The target is the DUF2605 domain-containing protein from Synechococcales, and the binder is a 66-residue minibinder.

Target sequence: MSDLPSTPDSTPRPGAAGELLDQLLGSLLLDFDFWFDRGLLLLQHCPESVLATEDQEALSERLDTARKELIAARTLRSAAPVSMALDMQAMAPWHRLVLSVWNLSAELRQAGVVLPELPPAPKP

Starting binder, the first baseline: NYAYYLAVLGQYAMRSVRYGDLEEYDKTVEEILELAEEEGELTEEEVEEIRKDLEEIKEETRKLLQ

A model of the two together, with the target as the first chain:
């Protein structure tokens, strides 16, 4: 059982709270990355009977845009405090987008669409 | 420090509501906030404000996901 303290009491260091927070942010960005990629994969196998072609194209565009925004967010996170001050309102559409992907997945399953082997979702 | 903690924890709250995994969320948030207060990164007042803000974020997220 690991119970070692990471920091000495008497010296200021990057805090354990900040490290945990940064690890949590990384996990959140990885979760978005996974589901955006999953959404694009699902669309490659999506028949028009499940989602009309124009709606598939719109969802694909939203996913591609979100992936680019995510790459930028990861870059800023590693480079500057700006990435650390991510606006909750700017990221709220990403949560809705993940839900759209979950809904698509459920609809494809209900329609009996054959999908390739899919990687398992990351676990926090 | 306050804005950064709220931004990241707020996103975590939204994800936790989406997955329905609030037990791990509660534990993780409290660990981070308690350490941040102990380390002086957040004041007691800031921690309490974040707790209140996170409850509002969870409630708004539940409405969003209905």
């Amino acid at each position: 059982m690991s119970d070692l303290p990471s920091t000495p009491d008497s010296t200021p260091r990057p805090g354990a709270a900040g490290e945990l927070l940064d690890q949590l942010l990384g996990s959140l960005l990885l979760d978005f990355d996974f589901w955006f990629d999953r959404g694009l994969l699902l669309l490659q196998h999506c028949p028009e009977s499940v989602l009309a072609t124009e709606d598939q194209e719109a969802l694909s565009e939203r996913l591609d845009t979100a992936r680019k925004e995510l790459i930028a967010a990861r870059t800023l996170r590693s480079a500057a405090p700006v990435s650390m001050a991510l606006d909750m309102q700017a990221m709220a559409p990403w949560h809705r987008l993940v839900l759209s992907v979950w809904n698509l997945s459920a609809e494809l399953r209900q329609a009996g669409v054959v999908l390739p082997e899919l990687p398992p979702a990351p676990k926090p | 420090n306050y804005a950064y903690y709220l931004a990241v924890l707020g996103q975590y709250a939204m994800r936790s509501v989406r997955y329905g995994d609030l037990e791990e969320y509660d534990k993780t948030v409290e660990e981070i906030l308690e350490l941040a207060e102990e380390e002086g990164e957040l004041t007691e007042e800031e921690v309490e404000e974040i707790r209140k803000d996170l409850e509002e974020i969870k409630e708004e997220t539940r409405k969003l996901l209905q």

Every gain, loss or standstill described here is a computational estimate, as are the structures themselves; nothing has been measured.

What would you expect if Y5F and Q11S were applied together to the binder and then tested against the target? Both positions lie on the binder's first helix. Y5 rests against the target's A17 and L21, while Q11 packs against the target's M91 and hydrogen-bonds to its H95. Expect stronger binding, probably: the prediction improves, and the double variant becomes the baseline. F5 keeps both of Y5's contacts. S11 still reaches M91 and H95, and now hydrogen-bonds to H95 through both its side chain and its own backbone. A small polar residue plausibly lets the helix sit closer to the histidine, but with two replacements made at once, neither can yet claim the gain.

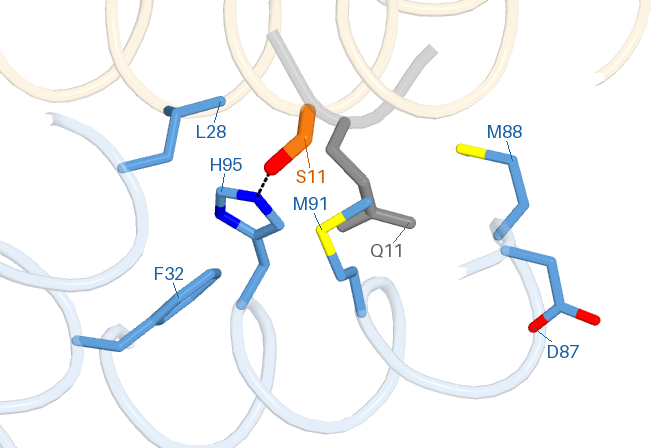
Q11S on the binder, old side chain in gray and new one in orange, with the target's M88, M91 and H95 among the residues in blue. These views use one predicted model apiece and draw its polar contacts as dashes; some don't hold up in repeat predictions, and the text doesn't count them.

Now look at the third helix, where I57 only grazes the target's M88. Is the I57L variant predicted to strengthen or weaken binding to the target? Predicted to weaken it, so the baseline stays put. This is a puzzle, because L57 packs more fully on M88, and elsewhere the binder's R18 gains a hydrogen bond to H95 and its L65 a contact with L99. The contacts do not explain the loss. They do teach a caution: a longer contact list is not the same thing as a better predicted binder.

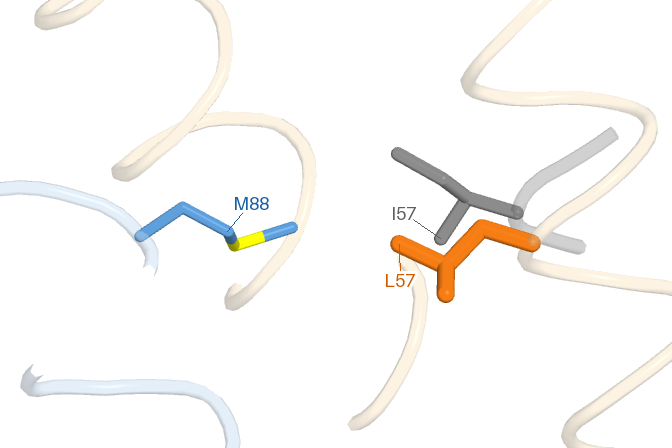
I57L on the binder's third helix, beside the target's M88.

In the loop after the first helix, D21 forms a salt bridge with the target's K123. Would D21E leave the binder binding the target any differently from the baseline? No, essentially no differently, by the prediction, and D21 is kept. E21 has the same charge on a longer side chain, yet it gives up the salt bridge and merely brushes the target's P124. Since losing that charge pair costs nothing noticeable, it was probably contributing little.

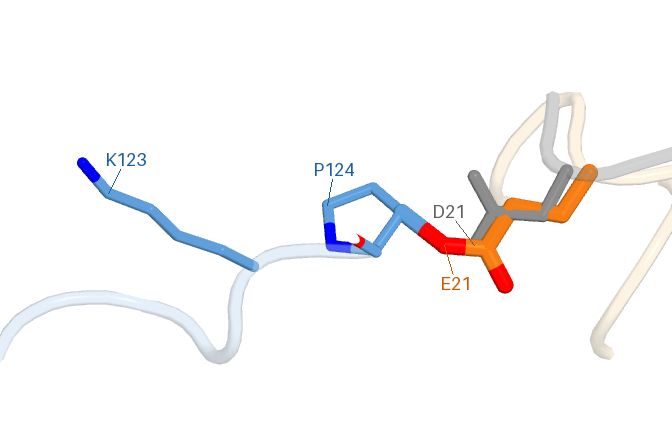
D21E in the binder's loop, with the target's K123 and P124.

What would you expect if A7M were applied to the binder and then tested against the target? A7 is a small residue on the first helix, touching the target's D87. Expect weaker binding, likely; the baseline is unchanged. M7 does find more to touch, packing on the target's L86, D87, M88 and M91. One possible reason for the poorer prediction is that a long, flexible side chain loses freedom when it is pinned at an interface, and these extra contacts may not repay that.

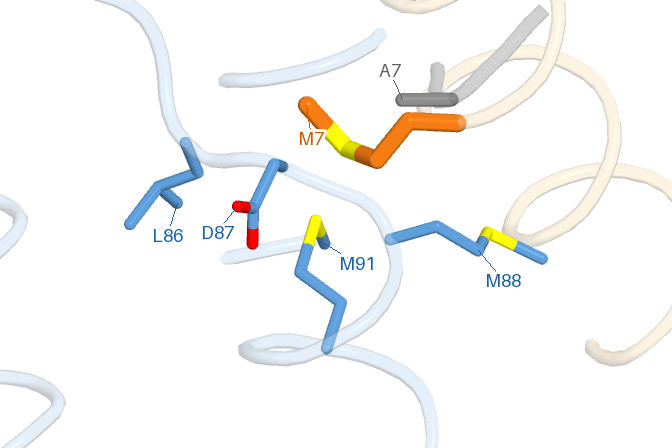
A7M on the binder's first helix, near the target's L86, D87, M88 and M91.

Further along the same helix, M14 packs on the target's H95. Is the M14R variant predicted to strengthen or weaken binding to the target? Predicted to strengthen it, and R14 joins the baseline. The listed contact is the same before and after: R14 also packs on H95. What changes is the character of the side chain, from greasy to positively charged, but the contacts alone do not show why that should help.

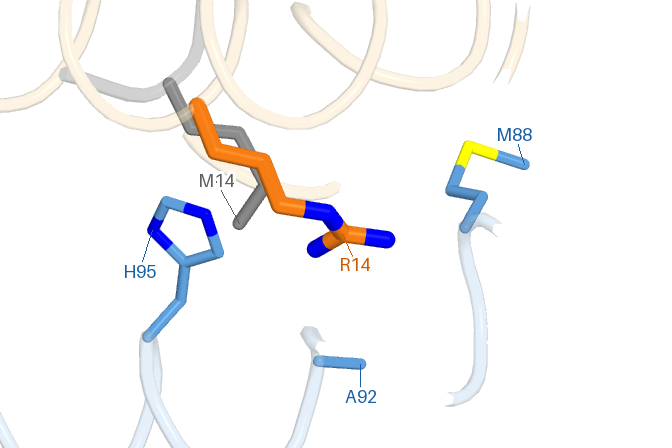
M14R on the binder, with the target's M88, A92 and H95.

Would R15F together with E24K leave the binder binding the target any differently from the baseline? R15, on the first helix, hydrogen-bonds to the target's S27, both to its side chain and to its backbone, and packs on L28, D31 and P124. E24, on the second helix, has no steady contact with the target. Yes, more strongly, according to the prediction, and both replacements are carried forward. F15 settles among the target's L28, F32, W35, V98 and W102, and also touches D31, H95 and P124. K24 only skims P124.

There is a price: the binder's R18 loses its salt bridge with D31, and its Y19 loses a hydrogen bond to the same residue, though Y19 gains contacts with W35 and A121. The likely reason for the net gain is that a large aromatic side chain suits this mostly greasy, aromatic surroundings better than a charged one. Still, the two replacements have not been separated.

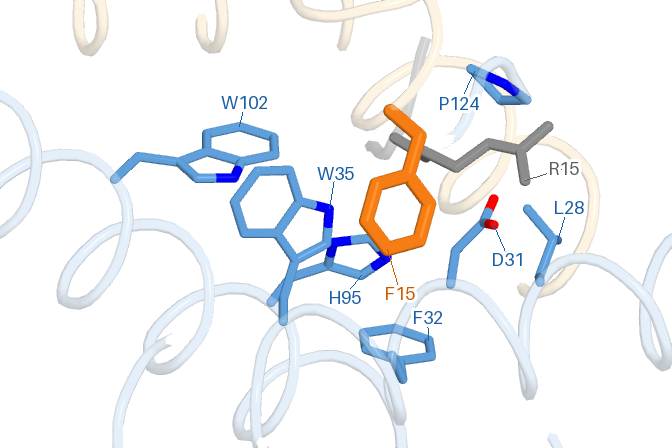
R15F on the binder, surrounded by target residues including L28, F32, W35, H95 and W102.

What would you expect if S11D and Y12F were applied to the binder and then tested against the target? In the baseline, S11 packs on and hydrogen-bonds to the target's H95, and Y12 packs on L24, L28 and P124. Expect weaker binding, likely, so neither is kept. F12 holds all three of Y12's contacts. D11, however, loses H95 altogether and lies against the target's F32, while the binder's F15 also lets go of H95. The binder's K24 gains a hydrogen bond to the backbone of P124, evidently not enough to compensate. A negative charge against an aromatic ring is a plausible culprit, though the pairing with Y12F leaves that unproven.

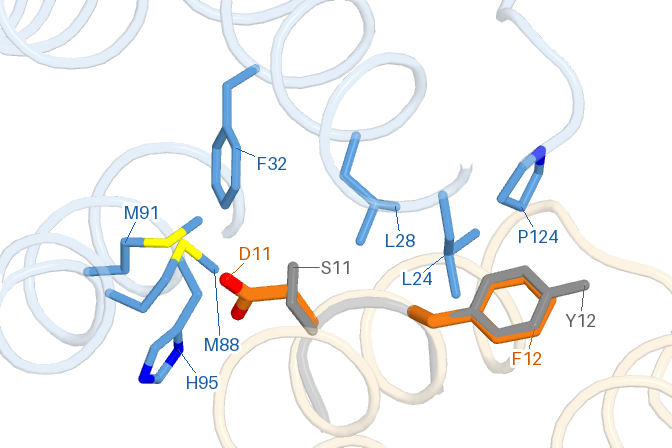
S11D and Y12F on the binder, with the target's L24, L28, F32, H95 and P124.

Position 7 returns, this time with a different greasy residue. In the present baseline, A7 packs on the target's M88. Is the A7L variant predicted to strengthen or weaken binding to the target? Neither; predicted binding stays about the same, and alanine remains. L7 keeps M88 and adds M91. Leucine is shorter and less flexible than methionine, which may be why it is tolerated here, but its additional contact still buys no visible advantage.

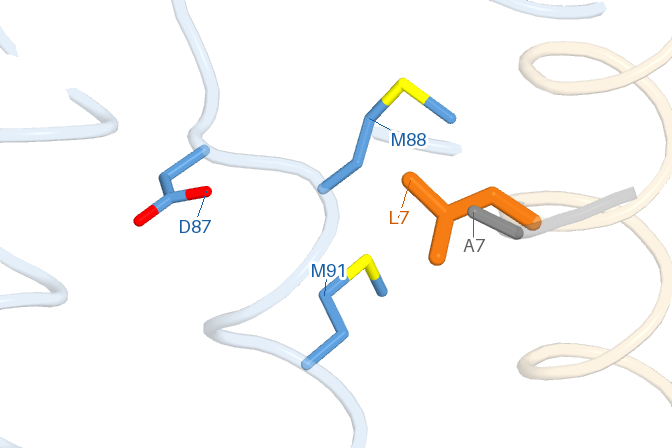
A7L on the binder, near the target's D87, M88 and M91.

Would S16Q and I32M leave the binder binding the target any differently from the baseline? S16, on the first helix, barely meets the target's P124; I32, on the second, packs on L20 and L21. Yes, more weakly, the prediction says, and the baseline stands. Q16 has no steady contact with the target. M32 keeps both leucines and adds L24, but the binder's F15 loses P124 and its E31 loses L20. Perhaps the more flexible methionine fills this greasy patch less neatly than isoleucine, but the variant cannot tell us which replacement does the harm.

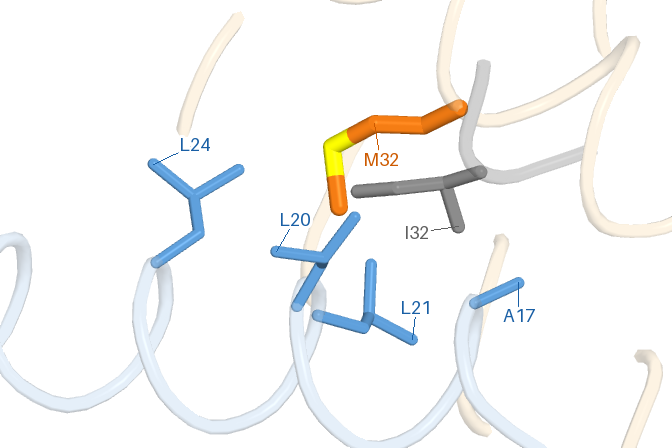
I32M on the binder's second helix, with the target's A17, L20, L21 and L24.

What would you expect if F5Y were applied to the binder and then tested against the target? This restores the starting residue at a position where F5 packs on the target's A17 and L21. Expect roughly unchanged binding; F5 stays. Y5 makes the same two contacts, so the extra hydroxyl seems to matter little. This also sheds light on the very first variant: its predicted gain probably owes more to Q11S than to Y5F, with the proviso that the surrounding binder has changed since.

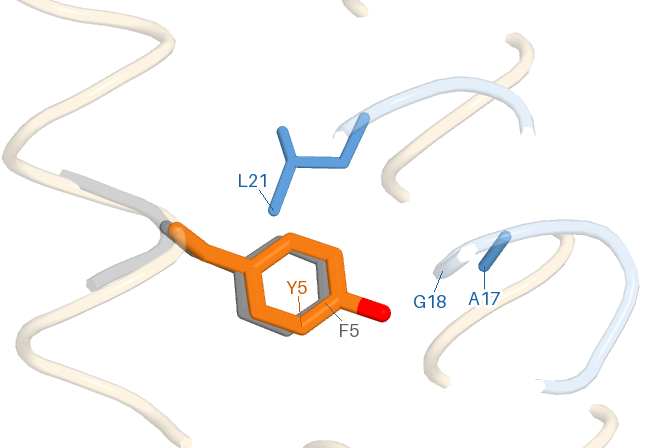
F5Y on the binder, with the target's A17, G18 and L21.

Is the variant carrying F5L and R18K predicted to strengthen or weaken binding to the target? F5 touches the target's A17 and L21, and R18, near the end of the same helix, packs on W102. Neither; predicted binding stays about the same, and the baseline is not altered. L5 keeps L21 but drops A17, while K18 still packs on W102. One greasy side chain stands in for another, and one positive charge for another, so the chemistry is largely conserved at both places.

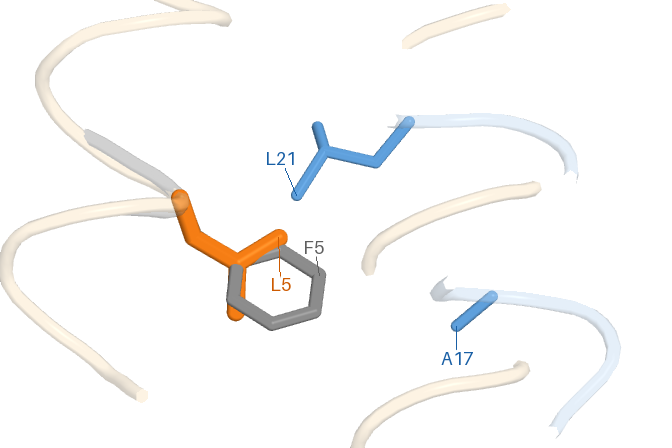
F5L on the binder, with the target's A17 and L21.

Would V8M and E39G leave the binder binding the target any differently from the baseline? V8, on the first helix, packs on the target's L21, L24 and L25. E39, on the second, packs on G15, and its side chain hydrogen-bonds to the backbone of A16 and A17. Yes, more weakly, by the prediction, and both original residues remain. M8 gives up L24 for M91, and G39 has no steady contact at all. The binder's Y4 also loses L25 and its Y12 loses L28, though S11 picks up L28. Glycine has no side chain with which to replace E39's hydrogen bonds, a likely part of the cost, but the share due to V8M is unknown.

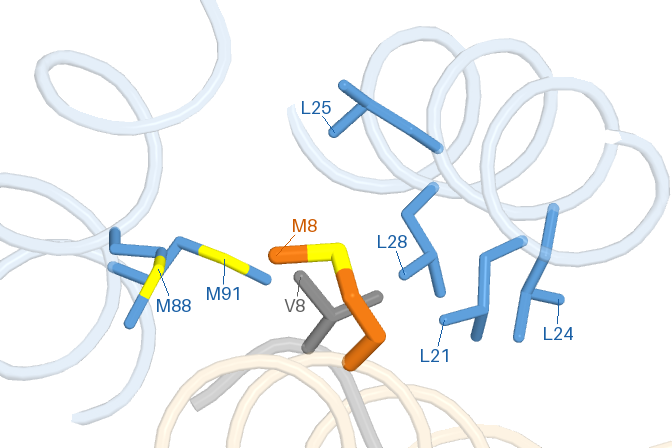
V8M on the binder, with the target's L21, L24, L25 and M91 among the residues drawn.

Return to R18, which packs on the target's W102, and take away its charge. What would you expect if R18Q were applied to the binder and then tested against the target? Expect weaker binding, likely; R18 is retained. Q18 still packs on W102, so the contact list looks the same. The difference is probably the positive charge, which can interact favorably with an aromatic ring. That reading also fits lysine, which keeps the charge and was tolerated here alongside F5L.

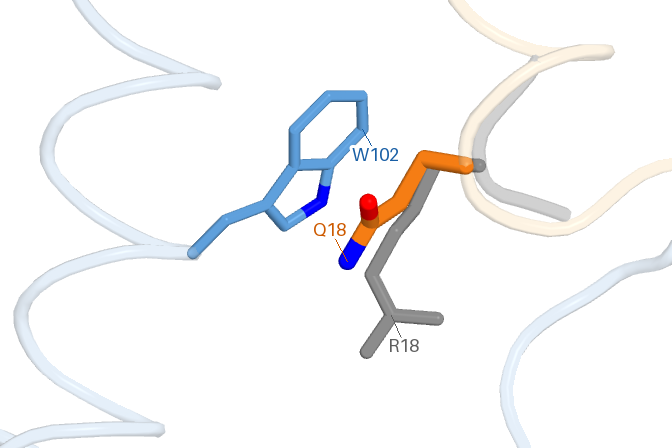
R18Q on the binder, beside the target's W102.

Is the variant carrying E31M and A36Y predicted to strengthen or weaken binding to the target? Both positions are on the second helix: E31 packs on the target's L20, and A36 just grazes A17. Predicted to weaken it, so the baseline holds. M31 keeps L20. Y36 packs on A17 and L21, and its side chain hydrogen-bonds to the backbone of G18. The binder's Y19 even gains hydrogen bonds to D31 and W35 and a contact with P122. Against that, F5 loses A17, F15 loses P124 and Y19 loses W102. A bulky tyrosine in place of a small alanine may disturb its neighbors, though E31M could share the blame.

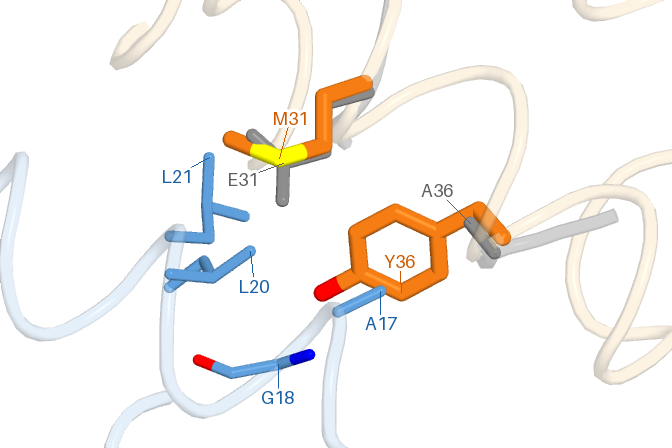
A36Y and E31M on the binder's second helix, with the target's A17, G18, L20 and L21.

Near the end of the third helix, L65 packs on the target's W102. Would L65M leave the binder binding the target any differently from the baseline? No, essentially no differently, as far as the prediction can tell, and leucine stays. M65 packs on W102 as well. Both side chains are greasy and similar in size, which probably suffices at this spot.

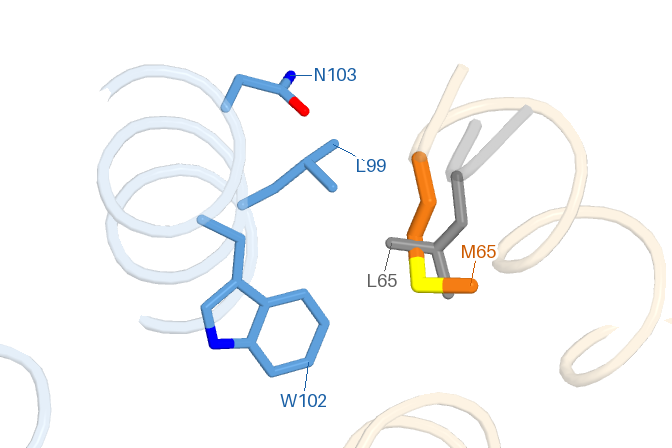
L65M on the binder's third helix, with the target's L99, W102 and N103.

What would you expect if R14Y and Y19V were applied to the binder and then tested against the target? R14 packs on the target's H95, and Y19 on W35, W102 and A121. Expect much weaker binding: the predicted drop is large, and the baseline is kept. Y14 still packs on H95. V19 loses all three of Y19's contacts and touches only P124, and the binder's I32 loses L21. Valine is too small to replace a broad aromatic side chain, which probably accounts for some of the damage, but the variant does not isolate it from the loss of R14's charge.

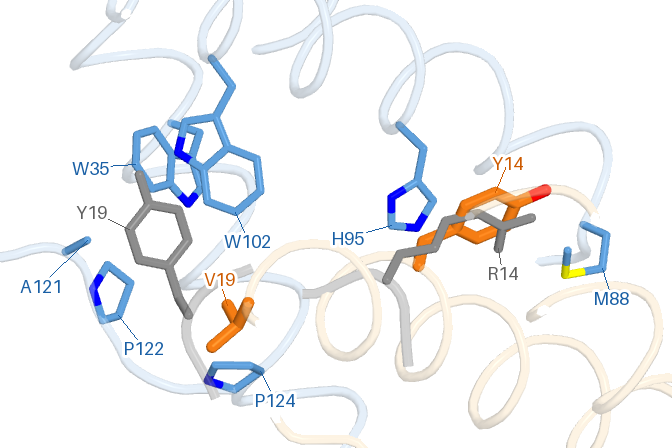
Y19V and R14Y on the binder, with the target's W35, H95, W102, A121 and P124 among the residues drawn.

The best design overall is therefore the baseline that has stood since R15F and E24K were added. It carries Y5F, Q11S, M14R, R15F and E24K, and is predicted to bind far better than the starting binder.

Final binder: NYAYFLAVLGSYARFSVRYGDLEKYDKTVEEILELAEEEGELTEEEVEEIRKDLEEIKEETRKLLQ

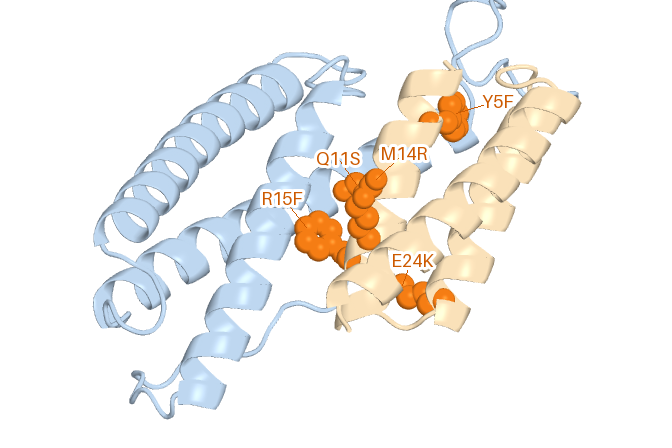
The whole final complex, target in pale blue and binder in pale orange, with the side chains that differ from the start shown as orange spheres.

So what does this target want from a binder? The predictions favor a first helix that carries most of the interface. Its early part needs greasy side chains against the target's L21, L24 and L25: position 5 accepts phenylalanine or tyrosine, and apparently leucine, while V8 is best left alone, since its one replacement came with a loss. At position 7, alanine is enough; leucine adds nothing and methionine hurts.

Around the target's H95, the predictions favor a small polar serine at position 11 and arginine at 14. Aspartate at 11 is a doubtful choice, though it was tried only alongside Y12F. Position 15 appears to want a large aromatic side chain among L28, F32, W35 and W102. Position 18 wants a positive charge beside W102, and position 19 probably wants to keep its tyrosine.

On the second helix, I32 meets L20 and L21, and E39 holds the backbone of A16 and A17; both look worth keeping, although their replacements were tested only in pairs. On the third, position 65 takes leucine or methionine, but leucine at 57 is unfavorable. Above all, avoid adding bulk merely to gain contacts: A7M and I57L both touch more of the target, and both are predicted to bind it less well.